# Shaping a minibinder against a Treponema primitia hemerythrin

The target is a hemerythrin family protein from Treponema primitia, and the sequence here may represent one domain of it.

Target sequence: MDDHEIVKWSPTYSIGIRIVDEQHQGLIRLTNELFISCLKGGEVANARFLKTIRETVQYVQFHFATEEAIQKRVHYPDYAAHKKEHESFVKEVLLSVAEFNSGKKFLPNKFAKYLRDWVLTHIAVSDKKLGDYIQTLREKASRSGQGAKAPVRAGN

Starting binder, 67 residues: QTLSPEDREFANGLVDKAEEHVASMEDLDEARQIIRGIKRFLRDNGLLTPDDRRRLDRMMRAVDRRQ

Backbone model:
Amino acid sequence: MDDHEIVKWSPTYSIGIRIVDEQHQGLIRLTNELFISCLKGGEVANARFLKTIRETVQYVQFHFATEEAIQKRVHYPDYAAHKKEHESFVKEVLLSVAEFNSGKKFLPNKFAKYLRDWVLTHIAVSDKKLGDYIQTLREKASRSGQGAKAPVRAGN
Amino acid sequence: QTLSPEDREFANGLVDKAEEHVASMEDLDEARQIIRGIKRFLRDNGLLTPDDRRRLDRMMRAVDRRQ
Repeated sequence: MDDHEIVKWSPTYSIGIRIVDEQHQGLIRLTNELFISCLKGGEVANARFLKTIRETVQYVQFHFATEEAIQKRVHYPDYAAHKKEHESFVKEVLLSVAEFNSGKKFLPNKFAKYLRDWVLTHIAVSDKKLGDYIQTLREKASRSGQGAKAPVRAGN
Repeated sequence: QTLSPEDREFANGLVDKAEEHVASMEDLDEARQIIRGIKRFLRDNGLLTPDDRRRLDRMMRAVDRRQ
């Protein structure tokens, strides 16, 4: 196994929202487990792929709903673009499942690489932009509410 | 025989996501690929209920009408 192929959680991935950060750590763990299973051989990888798909469906339902609710609450300007990233992910999951049933050779490895790349791009870029936007709102609220006053907490 | 609650939830969730996505897809060949593939996946893993089969068949007819 090449350690450079797994994703390690970094504090720089945090977007400042605990429930979202916890969900991201779960996806990172799921990604790494699939990748490691691919190195162990086809039967192990196939069993892990099925578990990974079950967890990914749950992740899509719970995590995307959590993020989209936050984006609506804060009137996030990039909501439409962010939602399209979520929709593209769902499509790739559906296509991966569609391909799995007849061609089991190397399919889990292809999906593992896709999931890793998506995690690194989506979490580190798109979700981080959401986190930065929320921080901007907190700073504007602090300045509008008299900068001398102590912290003003947005309802995050 | 009958699916466990976990297997039923998984199968239904997968069909739900396919339905949502396929309804708005512009690439109709890709939409058909997804519907056929999900149906085959569920059947081959013993997860295809009669209700989900009917849903997937209805989804295919809807895609065909858009063509």

The site is a mostly helical surface. The target's L50, I53, V57, V60, V90, L94, L95, V97 and A98 offer hydrophobic packing, while R54, Q61, E87 and K91 add polar groups. F100, N101 and S102 lie in an adjoining loop.

Each candidate makes replacements in the current lead and is compared with it. All structures and binding outcomes come from computation, with nothing measured in the lab.

## Candidate 1

The binder changes E to D at position 6, K to H at 17, A to R at 18 and F to N at 41. Predicted binding is far weaker than for the starting design, which remains the lead.

No reliable pose emerges. The binder's F41 originally rests against the target's L50, V97 and F100, so substituting a small polar side chain is a plausible cause, though the four replacements cannot be separated.

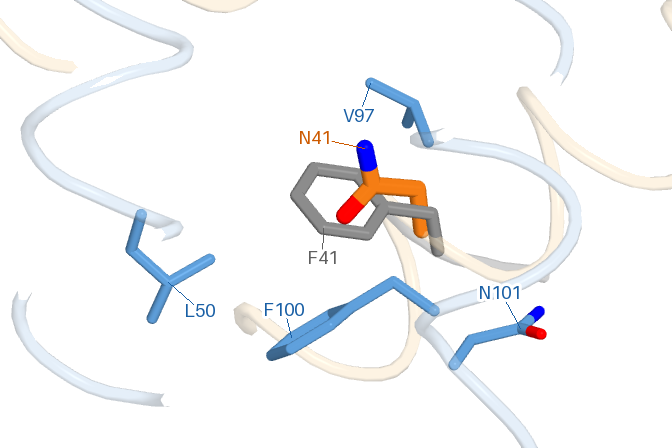
F to N at 41, overlaid on the earlier pose near target L50, V97, F100 and N101, with the old side chain gray, the new one orange and target residues blue. The close-ups each come from a single predicted structure, whose polar contacts are dashed; the discussion ignores those that don't recur across predictions.

## Candidate 2

Changing I to V at position 38, in helix 2, reduces predicted binding, and the lead is kept.

Isoleucine packs against the target's V97, whereas valine, one carbon smaller, only grazes L94 and V97. Looser hydrophobic packing probably accounts for the drop.

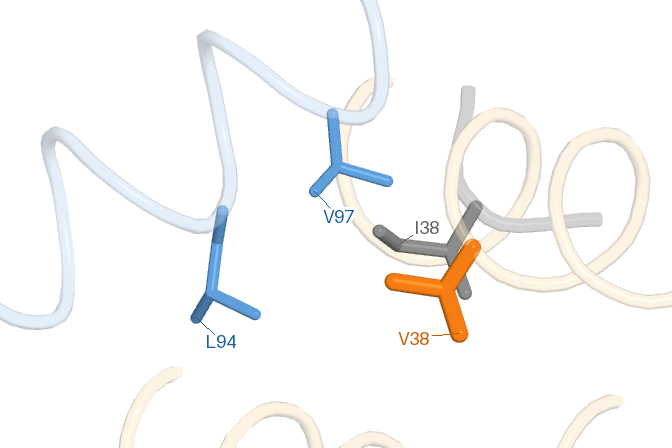
I to V at 38, beside target L94 and V97.

## Candidate 3

This candidate combines F to M at position 10, H to A at 21, L to P at 28 and E to R at 30. It scores far below the lead and is dropped.

The model cannot place it confidently. In the lead, F10 covers the target's I53 and R54, H21 meets E87, K91 and L94, and E30 forms a salt bridge with K91. Alanine gives up reach, arginine puts like charges together, and proline may disturb helix 2. Any of these could contribute.

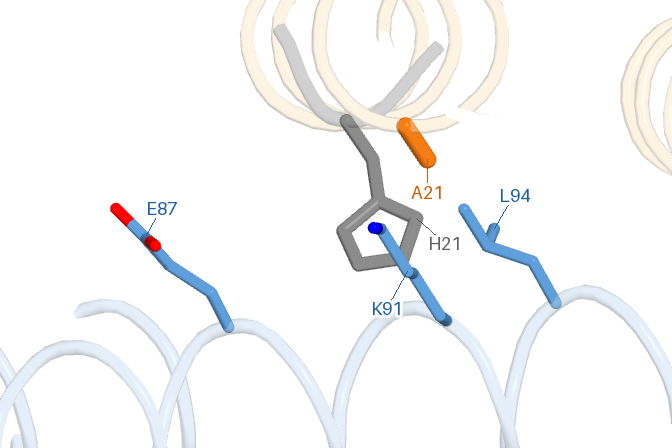
H to A at 21, with target E87, K91 and L94.

## Candidate 4

Here the replacements are H to Q at position 21, S to I at 24 and I to V at 38. Predicted binding is stronger, and all three carry into a new lead.

The binder's Q21 still packs against the target's K91 and L94 and adds a hydrogen bond to the backbone of E87. I24 reaches E87, where serine had no steady contact, and the binder's M25 now meets K91. Since V38 scored lower on its own, the gain probably comes from position 21, position 24 or both.

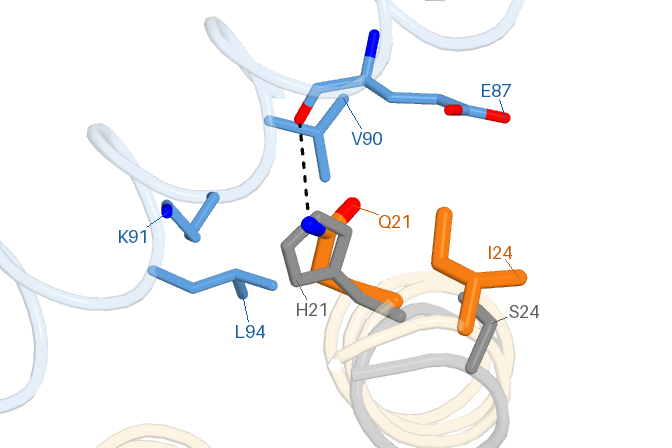
H to Q at 21 and S to I at 24, near target E87, V90, K91 and L94.

## Candidate 5

With E to M at position 6, predicted binding is weaker, so the lead stands.

Glutamate only skims the target's R54, and methionine does little more with R54 and Q58. Elsewhere, the binder's F41 gains contact with the target's N101, while R40 loses S102. Removing a negative charge near R54 might matter, but the contacts give no clear explanation.

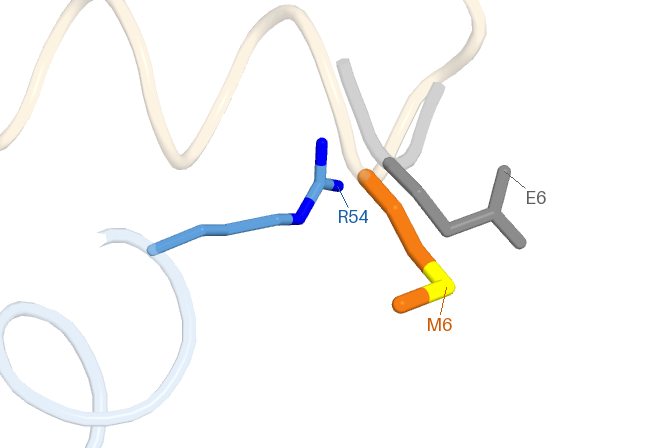
E to M at 6, next to target R54.

## Candidate 6

Replacing N to Q at position 45, in helix 2, improves predicted binding. This becomes the current lead.

Both amides pack against the target's L50. Glutamine's extra methylene may fit that leucine more comfortably, although no new contact appears to explain the gain.

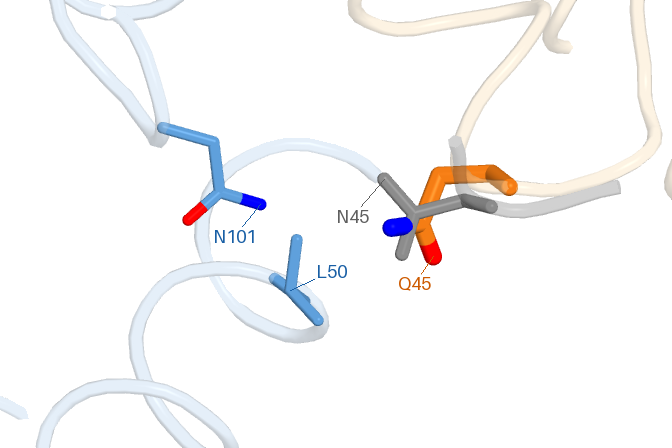
N to Q at 45, with target L50 and N101.

## Candidate 7

The single replacement is K to H at position 17, in helix 1. Predicted binding is essentially unchanged, and the lead keeps lysine.

In this lead, lysine lies against the target's Q61 and V90. Histidine retains both, adds V57 and V60, and hydrogen bonds to the V57 backbone. Meanwhile, the binder's Q21 loses its bond to the target's E87, so gains and losses may cancel.

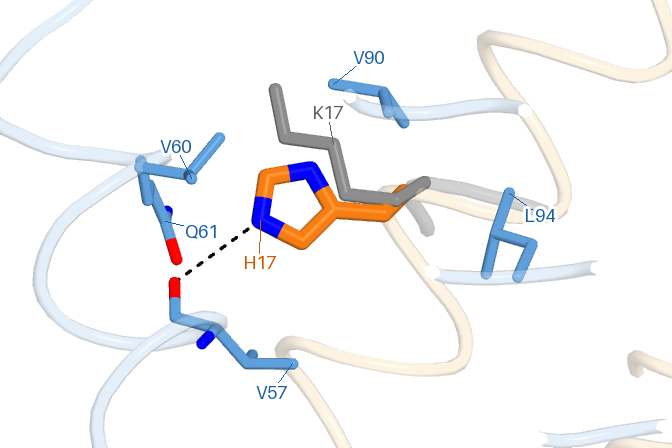
K to H at 17, among target V57, V60, Q61, V90 and L94.

## Candidate 8

Four replacements arrive together: Q to N at position 21, V to I at 38, R to E at 40 and F to V at 41. Predicted binding is greatly reduced, and none is kept.

The binder's N21 preserves glutamine's contacts, and I38 packs more fully against the target's L94 and V97. Suspicion therefore falls on the other two. E40 loses arginine's hydrogen bond to the target's A98 backbone and its contact with S102. V41 touches V97 and N101 but no longer spans L50 and F100.

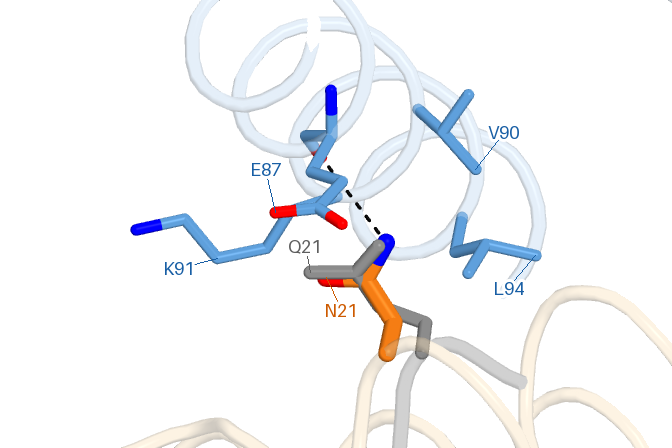
Q to N at 21, beside target E87, V90, K91 and L94.

## Candidate 9

This one carries I to T at position 24, D to E at 44 and D to E at 51. It scores below the lead and is set aside.

Threonine loses isoleucine's packing against the target's E87. Either acid at 44 only brushes the target's N101, and position 51, in helix 3, makes no steady contact. The lost packing is the visible difference, but it need not be the cause.

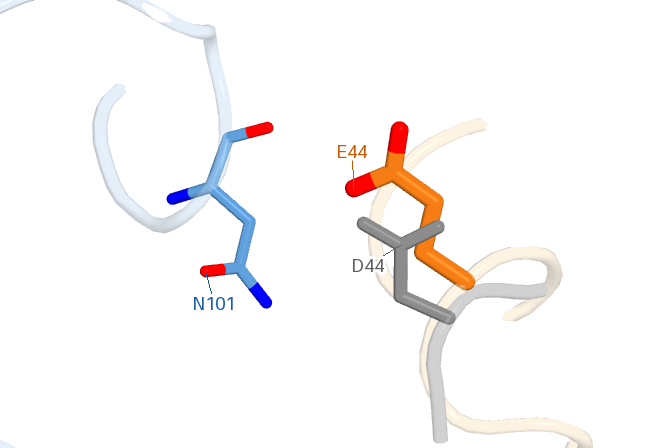
D to E at 44, near target N101.

## Candidate 10

The binder takes K to L at position 17, Q to E at 33, I to V at 35 and D to Q at 44. Predicted binding is improved, and all four pass into the new lead.

L17 adds the target's V57 to its contacts with Q61 and V90, a sensible setting for a hydrophobic side chain. Q44 packs against and hydrogen bonds to the target's N101, which aspartate hardly reached. Position 33 shifts from the target's L95 to A98, position 35 still has no steady contact, and Q21 picks up the target's V90. No single replacement can claim the gain.

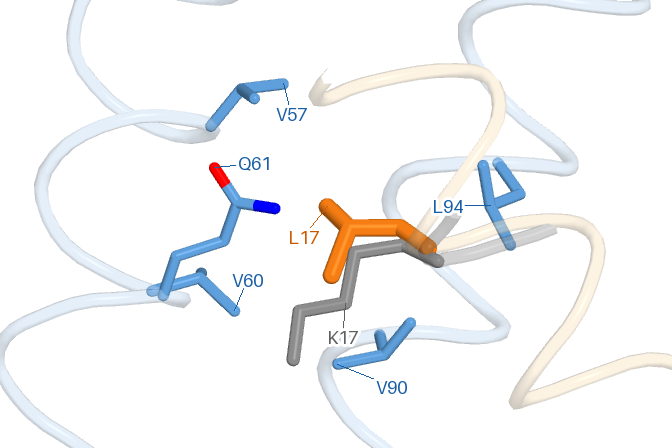
K to L at 17, among target V57, V60, Q61, V90 and L94.

## Candidate 11

The replacements are F to Y at position 10, L to E at 17, Q to E at 21 and F to H at 41. Predicted binding is much weaker, leaving the lead in place.

There is no dependable pose to inspect. Three hydrophobic contact residues become more polar, and E21 would bring a negative charge near the target's E87. Burying those groups could be costly.

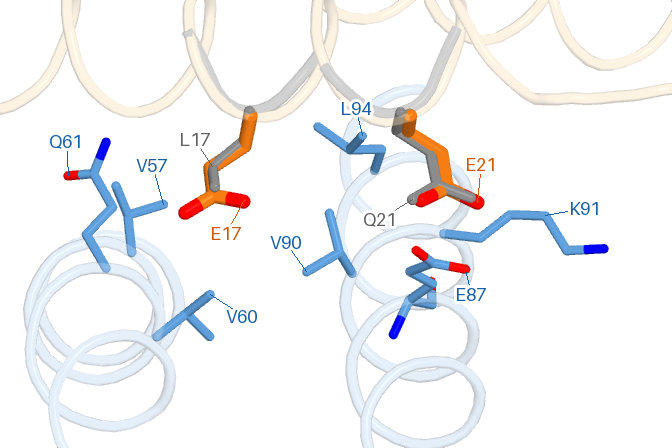
L to E at 17 and Q to E at 21, overlaid on the earlier pose near target V57, Q61, E87 and K91.

## Candidate 12

With L to I at position 17, I to Y at 34, G to L at 37 and L to E at 47, the design scores far below the lead and is discarded.

Its placement is uncertain. In the lead, I34 packs against the target's L94 and L95, and G37 just brushes V97 and A98. Larger side chains at either position might crowd the interface, though the other replacements could also contribute.

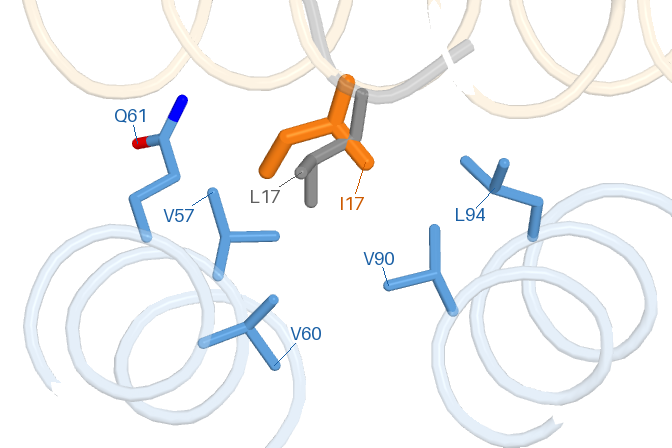
L to I at 17, overlaid on the earlier pose near target V57, V60, Q61, V90 and L94.

## Candidate 13

Helix 2 receives E to D at position 33, G to H at 37 and F to M at 41. Predicted binding is sharply reduced, so the lead stays.

D33 loses the target's A98, which H37 now touches. M41 keeps only V97 from phenylalanine's three partners. Farther away, the binder's L17, Q21 and M25 lose interactions with the target's Q61, E87 and K91, respectively, suggesting that the whole binder sits differently.

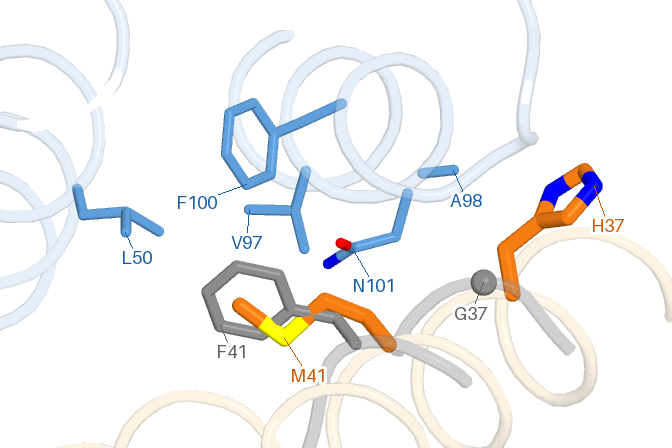
F to M at 41 and G to H at 37, with target L50, V97, A98, F100 and N101.

## Candidate 14

Changing L to M at position 47, in a loop, leaves predicted binding about the same. The lead retains leucine.

Both side chains make only glancing contact with the target's R54, which may explain the tolerance. The binder's E33 loses packing with the target's A98, and R40 and Q44 each lose an interaction with N101, at no evident cost.

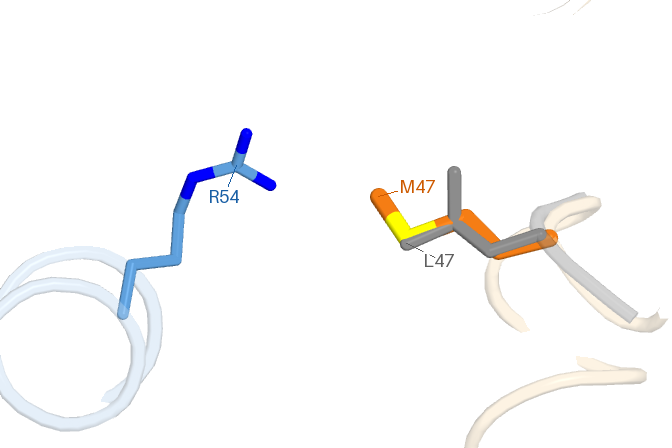
L to M at 47, beside target R54.

## Candidate 15

This candidate has L to Y at position 17, I to V at 24, G to E at 37 and F to L at 41. It scores far below the lead and goes no further.

No convincing pose forms. Tyrosine could crowd position 17, glutamate adds bulk and charge near the target's V97 and A98, and leucine may not cover the surface that F41 does. Their separate effects are unknown.

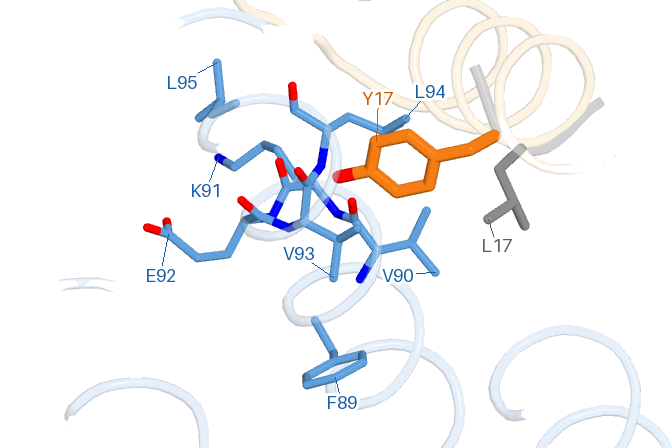
L to Y at 17, overlaid on the earlier pose with target residues F89 through L95.

## Candidate 16

The binder changes Q to K at position 21, I to S at 24 and Q to D at 44. Predicted binding is about unchanged, and the lead is retained.

K21 keeps the target's K91 and L94 but loses V90 and the E87 hydrogen bond. S24 has no steady contact, and D44 gives up the bond to N101, while the binder's Q45 regains the target's L50. The lost contacts seem dispensable in this combination, which cautions against crediting them alone for earlier gains.

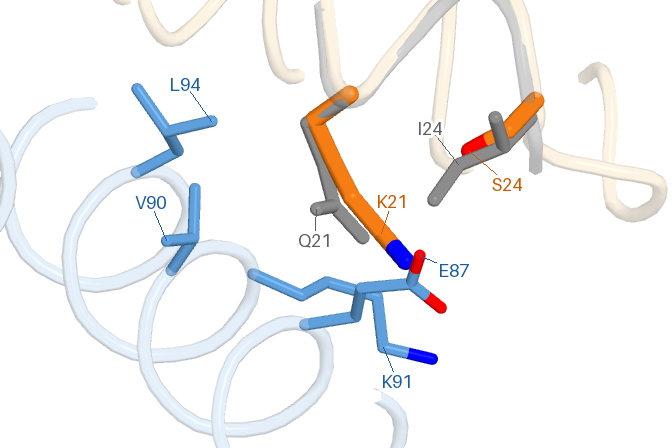
Q to K at 21 and I to S at 24, near target E87, V90, K91 and L94.

## The resulting design

Candidate 10 is the best overall, combining its replacements with those of candidates 4 and 6. Its predicted binding is far stronger than the starting design's, and its modelled interface is confident.

Final sequence: QTLSPEDREFANGLVDLAEEQVAIMEDLDEAREIVRGVKRFLRQQGLLTPDDRRRLDRMMRAVDRRQ

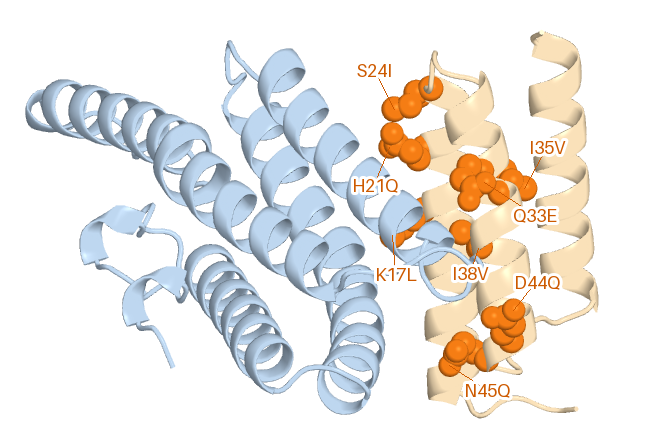
The final complex, with the target pale blue, the binder pale orange and side chains that differ from the start as orange spheres.

## What this target wants

The predictions favor a hydrophobic face across two binder helices. F41 spans the target's L50, V97 and F100, while F10 covers I53, R54 and V57. I34 meets the target's L94 and L95, L14 meets V97, and L17 lies against V57, Q61 and V90.

Around that face, the modelled binder pairs acidic D7 and E30 with the target's R54 and K91, and R40 hydrogen bonds to the backbone of A98 and N101. Glutamine is favored over asparagine at binder position 45. Q21, I24 and Q44 fit well but appear more negotiable, and isoleucine beats valine at 38 when compared alone.

The predictions argue against methionine at position 6, and above all against replacing F41 or putting a large side chain in place of G37. Every candidate changing either of those two scores far lower, though always alongside other replacements. The safest reading is to keep phenylalanine at 10 and 41, a branched hydrophobic residue at 34 and glycine at 37, and to avoid introducing charge into that packed face.